Side-chain swaps in a minibinder against a bacterial YdhG-like domain-containing protein

Target sequence: MAKSTAETVEEYIQELPEFRRETIEKIRELILNNLPDGYEETMNWGMISYEIPLETYPDTYNNQPLNYLGLAAQKKHNALYLMSVYQDEELQDWLEEQFEEANKPMDMGRSCLRFQNINDLPLDAIATIIAKHTPEDFIAAYEETRK

Starting binder, 74 residues: MKTREELKKEAEKALFKKYEKAKKEGNEDAEFLYKLYEIVKSINPENFPEEAEELKNMDSEKDFDDIISVFLLL

The predicted pose of the binder on its target:
């Protein structure tokens, strides 16, 4: 599966193989139920992205909206990009504990949590991370890393 | 010590090489890699994040998730 060129989230989901669609739709629902106000769902980076619009915060290094979360069906796995976890050692340690307590192996790259099925994830912990930062909180963190 | 402008130029070269390799091999992600190259080209060199230097050591298939992560952190 190549990286998607879909322009809408609905188009992206319709492009997925049936066995991927259910899992992606369930994680999308979890995101939408827990995401703080002020983030926008859109297609960017070839995936479902949850961004702070440039109209709200234009001062980014790459001229793209700040990306808070990403949800992708990659070639061999699904990926959930958790930008808040990458920059917060305490939150990363906490997430590792949640996986261990749930008896689930954690497969994470730099900011990308990889999974095959909904049951691979401790969903309550993921919901907590999704809800963690308002757009204002996330902007402040971004600006602090740029000092 | 490399300047931010030099780091940006190296990142541009690294992404363009990944694009060229993907295109030659018929890799379906070639066009996505080209979009990433265009994004790096558009960055003001004085604001270029040093973390993007890591791109030159990443493989476009094995490290695909991490390549995306680098751009989200920008």
């Amino acid at each position: 599966m190549a990286k998607s060129t879909a322009e809408t989230v609905e188009e992206y989901i319709q492009e997925l193989p049936e066995f991927r669609r259910e899992t992606i739709e369930k994680i999308r629902e979890l995101i939408l139920n827990n995401l703080p106000d002020g983030y926008e769902e859109t297609m960017n980076w070839g995936m479902i992205s949850y961004e702070i619009p440039l109209e709200t915060y234009p001062d980014t290094y790459n001229n793209q909206p700040l990306n808070y979360l990403g949800l992708a069906a990659q070639k061999k796995h699904n990926a959930l990009y958790l930008m808040s976890v990458y920059q917060d050692e305490e939150l990363q340690d906490w997430l590792e504990e949640q996986f261990e307590e749930a008896n689930k192996p954690m497969d994470m790259g730099r900011s990308c949590l990889r999974f095959q099925n909904i049951n691979d994830l401790p969903l309550d912990a993921i919901a907590t991370i999704i809800a963690k930062h308002t757009p204002e909180d996330f902007i402040a963190a971004y600006e602090e890393t740029r000092k | 010590m490399k300047t931010r402008e030099e780091l940006k130029k190296e990142a541009e070269k690294a992404l363009f090489k990944k694009y060229e390799k993907a295109k030659k091999e018929g890799n379906e992600d070639a066009e996505f890699l080209y979009k990433l190259y265009e994004i790096v080209k558009s960055i003001n060199p004085e604001n270029f994040p040093e973390e993007a230097e890591e791109l030159k050591n990443m493989d476009s298939e094995k490290d695909f998730d991490d390549i995306i992560s680098v751009f989200l952190l920008l």

The binder's fourth helix lay across a hydrophobic patch formed by target W45, M47, Y81 and M83, while its second helix also reached W45. Around that patch, the target offered basic residues K3, K75, R110 and R114, and a loop running from D59 to Q64. All structures and binding outcomes here were computed rather than measured.

Trial 1 was D66N+L73D. Binder D66 had hydrogen-bonded to the backbone of target R110, and L73 had rested on target M83 and Y86. Against the starting design, computed binding was flat, and neither swap was kept. N66 lost the hydrogen bond, while D73 left M83 for a salt bridge with R110 and hydrogen bonds to target S111. Gains and losses may have cancelled.

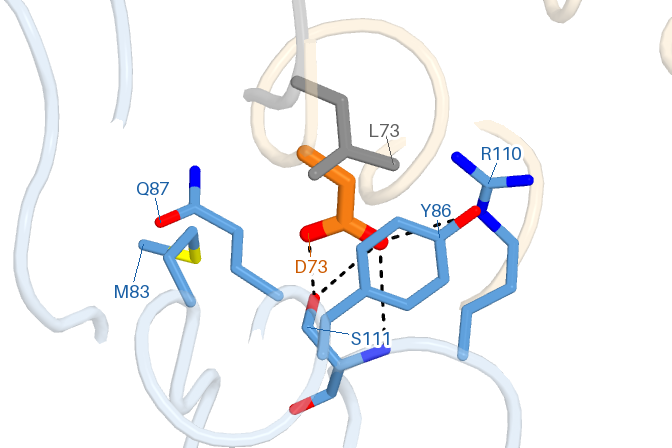
L73D beside target M83, Y86, R110 and S111, with the old side chain gray, the new one orange and target residues blue. Here and below, any dashes link polar atoms that lie close in one sampled model; some don't hold up in repeat predictions, and the text doesn't count them.

Trial 2 made D29E+D65P. D29 had engaged target K3 and K75; D65 had hydrogen-bonded to target Q74 and H77 and paired with R114. The swaps seemed to hurt predicted binding. E29 found no lasting partner, and P65 retained only contact with target C112 and a backbone bond to Y81. Losing the carboxylate at 65 was a likely cost.

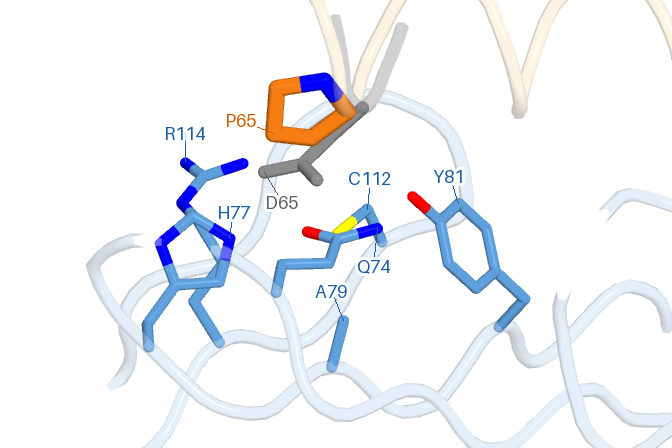
D65P among target Q74, H77, Y81, C112 and R114.

In trial 3, F32W+L36D replaced two residues lying against target W45, with F32 also touching K3. So changed, the binder was predicted to bind far worse. W32 spread along the target's N-terminus and D36 paired with K3, but neither covered W45. Exposed polar contacts probably made poor compensation for uncovering the indole.

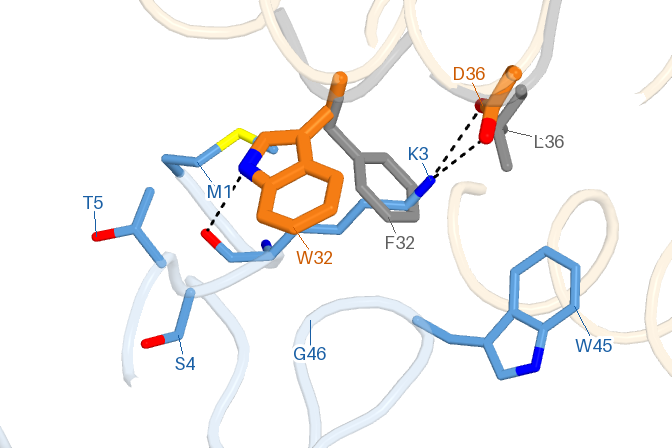
F32W+L36D with target M1, K3, S4, T5 and W45.

Trial 4 was N47D+S69E. N47 had touched target Y61, and S69 had met target R110 and hydrogen-bonded to S111. The computed call was a loss. D47 only grazed Y61. E69 added bonds to the target backbone at S111 and C112, but binder D65 lost its salt bridge to R114, perhaps disturbed by another acid one turn away.

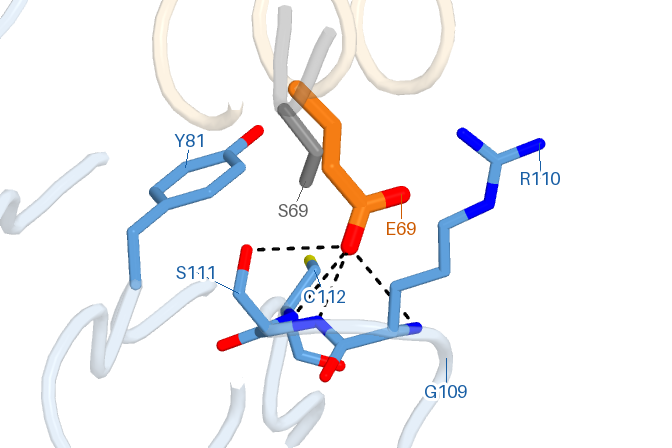
S69E near target Y81, R110, S111 and C112.

Trial 5 combined I39K+S42R+I68M. I39 had sat on target W45 and I68 on Y81, while S42 had brushed target N62 and N63. Compared with the running best, the prediction was negative. The new residues added contacts, including a hydrogen bond from K39 to target N44, but links to target K75 and Y142 disappeared elsewhere. The contacts singled out no culprit.

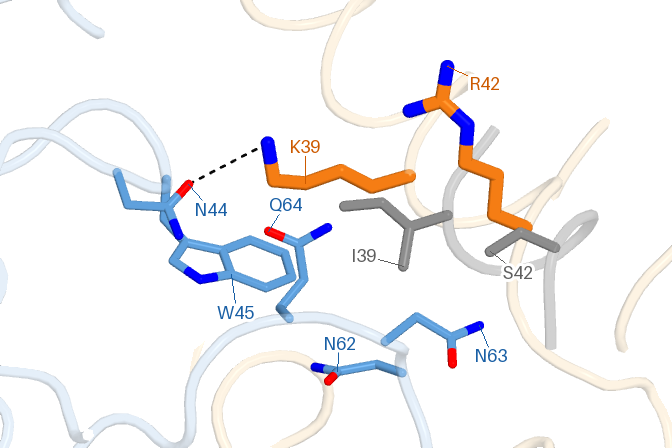
I39K+S42R beside target N44, W45, N63 and Q64.

Trial 6 made F32D+E54Q+L72F. F32 had covered target K3 and W45, E54 had paired with target R110, and L72 had filled the hydrophobic patch. Modelled binding appeared to suffer. D32 formed a salt bridge with K3, but Q54 offered R110 only a hydrogen bond, and F72 lost target M47 and Y81. A rigid ring may have fitted that patch less well.

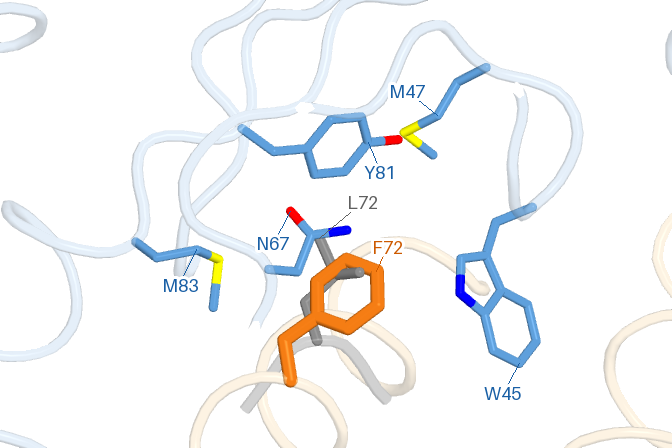
L72F among target W45, M47, N67, Y81 and M83.

Trial 7 was S42A+F71E. S42 had made only glancing contact, whereas F71 had leaned on target W45 and bonded through its backbone to N62. With these swaps, the binder was expected to bind far worse. It could not be placed reliably, leaving no contacts to read, though a charge against W45 seemed the likelier problem.

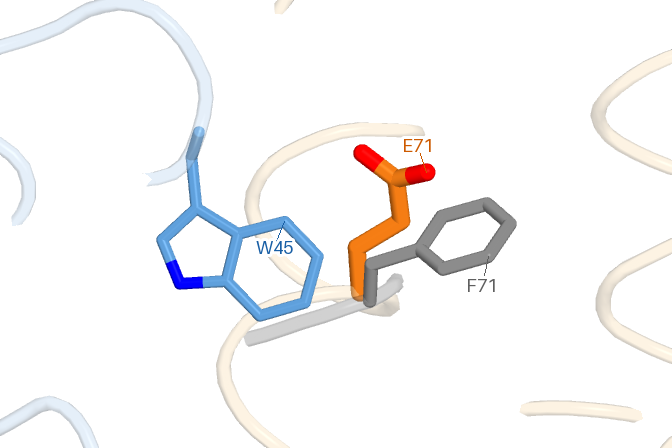
F71E next to target W45.

Trial 8 made F71V+L74M, replacing that same ring on target W45 and the terminal leucine, which had touched target N62 and bonded through its backbone to Y142. The predicted call was a gain, and this became the running best. V71 preserved the ring's contacts, M74 hardly engaged the target, and binder S42 now hydrogen-bonded to target N63. A smaller hydrophobe at 71 may have let that loop settle closer, but neither swap was tested alone.

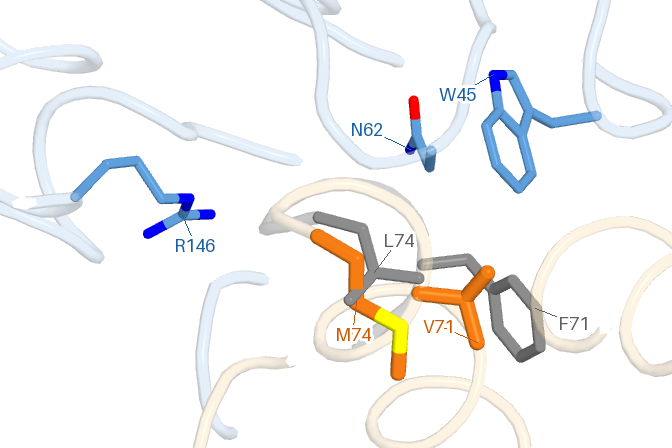
F71V+L74M with target W45, N62 and R146.

Trial 9 added F32D+I43L+D66L to that design. On the target, F32 had contacted K3 and W45, I43 had met Y61 and N62, and D66 had held the R110 backbone. The computed outcome was strongly negative, with no dependable bound arrangement. Removing nonpolar cover and a polar anchor together may have been too much.

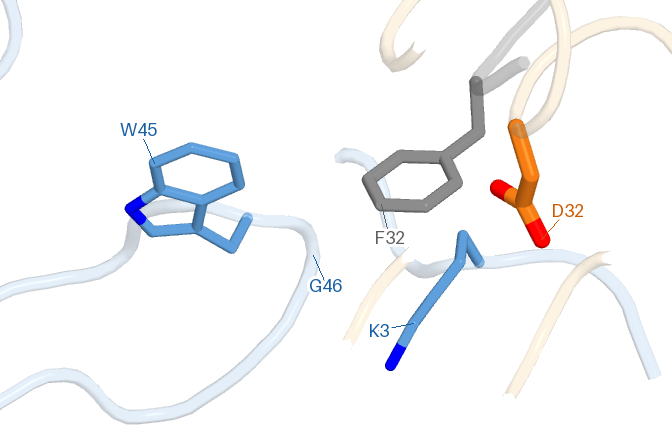
F32D, laid onto the earlier design's pose, near target K3, W45 and G46.

Trial 10 was I39V+E54R. I39 had touched target W45 and Q64, and E54 had formed a salt bridge with target R110. In the prediction, this pair looked harmful to binding. V39 kept its neighbours and added target N62, but R54 put a positive charge beside R110, making repulsion the natural suspect.

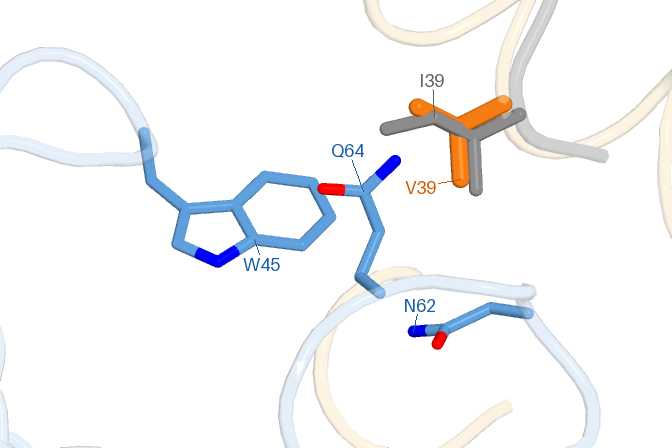
I39V beside target W45, N62 and Q64.

Trial 11 made I39V+D65P, changing the same isoleucine and the aspartate linking target Q74, H77, Y81 and R114. The resulting binder was predicted to bind worse. V39 again held its contacts, while P65 again lost Q74, H77 and R114. Proline cannot replace those side-chain interactions, which plausibly mattered in both trials containing it.

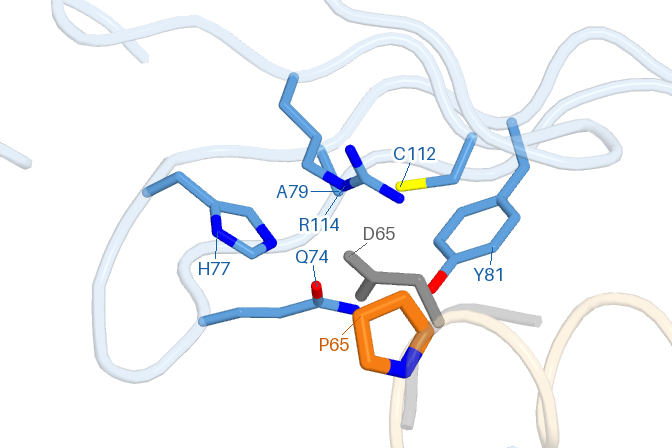
D65P with target Q74, H77, Y81 and R114.

Trial 12 combined F32H+N47V+D66L, at positions that had contacted target K3 and W45, Y61, and R110, respectively. The computed call was a large loss, and no trustworthy complex emerged. D66L had also been present in trial 9, which cast suspicion on it, although binder position 32 changed both times too.

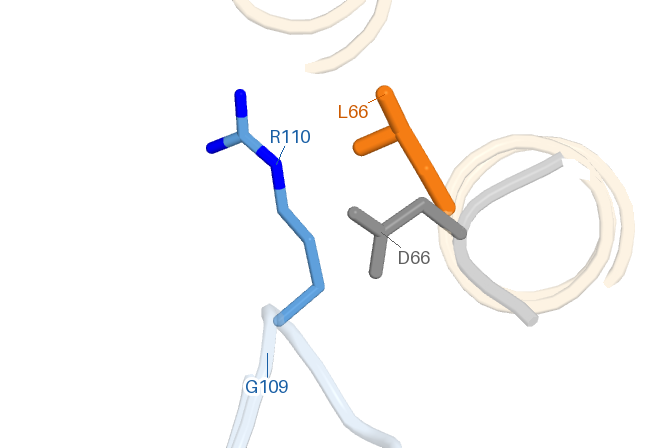
D66L near target G109 and R110.

Trial 13 was N47R+L72M. N47 had rested on target Y61, and L72 on target W45, N67, Y81 and M83. Against the running best, the computed outcome was positive, and both swaps were carried forward. R47 kept Y61 and reached target D59 for a salt bridge; M72 picked up target M47 while releasing N67. Either the charge pairing or methionine's flexible fit could have helped.

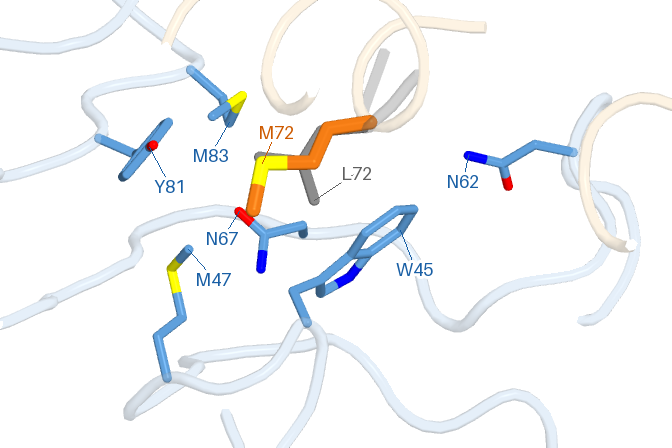
L72M among target W45, M47, N67, Y81 and M83.

Trial 14 made S42Q+E61W+I68W. S42 had hydrogen-bonded to target N63, binder E61 had no stable partner, and I68 had touched target M47 and Y81. The set seemed to weaken predicted binding. Q42 lost N63 and W61 stayed unengaged. W68 spread across the patch, but binder D65 lost its bond to target H77, suggesting that the added bulk displaced its neighbours.

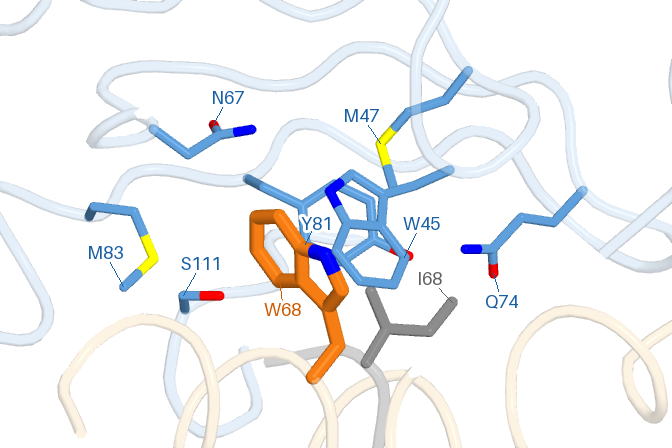
I68W with target W45, M47, N67, Y81 and M83.

Trial 15 was F32Y+R47V. F32 had lain against target K3 and W45, while R47 had engaged target D59 and Y61. With both changed, the binder was expected to bind far worse. Y32 kept its contacts and added a hydrogen bond to the W45 backbone; V47 retained only Y61. The missing salt bridge was the clearest cost, though it may not explain so large a drop.

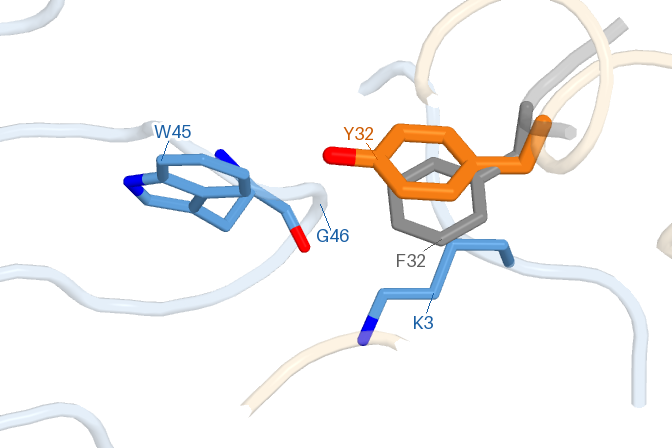
F32Y beside target K3, W45 and G46.

Trial 16 combined E28S+F32R+F48I. E28 had touched target A2, F32 had covered target K3 and W45, and F48 had no persistent target contact. The predicted call was a gain, giving a new running best. R32 lay along target S4 and G46 and hydrogen-bonded to Q74 and the W45 backbone, while S28 and I48 made little or no contact. Arginine's reach and hydrogen-bond donors offered a plausible reason, but its effect was not isolated.

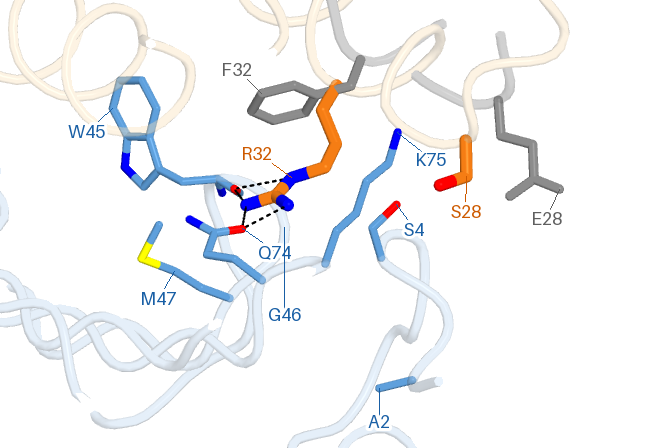
F32R+E28S near target A2, S4, W45, G46, Q74 and K75.

The overall best design carried E28S+F32R+N47R+F48I+F71V+L72M+L74M and was predicted to bind far better than the start, with a confidently modelled interface.

Final binder: MKTREELKKEAEKALFKKYEKAKKEGNSDAERLYKLYEIVKSINPERIPEEAEELKNMDSEKDFDDIISVVMLM

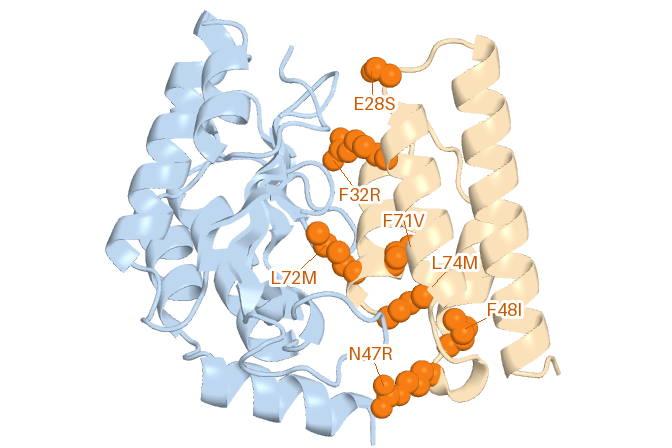
The final complex, with the target pale blue, the binder pale orange and side chains that differ from the start as orange spheres.

The predictions favored a hydrophobic centre of moderately sized side chains: binder L36, I39 and V71 on target W45, with I68, M72 and L73 extending across target M47, Y81, M83 and Y86. Around it they favored matched polar groups. Binder acids D29, E54, D65 and D66 faced target K75, R110 and R114, and the small S42 bonded to target N63. Arginine at binder 47 reached target D59, and arginine at 32 reached target Q74 and the W45 backbone.

Since the swaps came in groups, individual preferences remained inferences. The predictions went against designs with acids near target W45 at binder 32, 36 or 71, large rings at 68 or 72, proline at 65, leucine at 66, or a positive charge facing target R110. They generally favored preserving the hydrophobic centre and its polar anchors over adding contacts at their expense.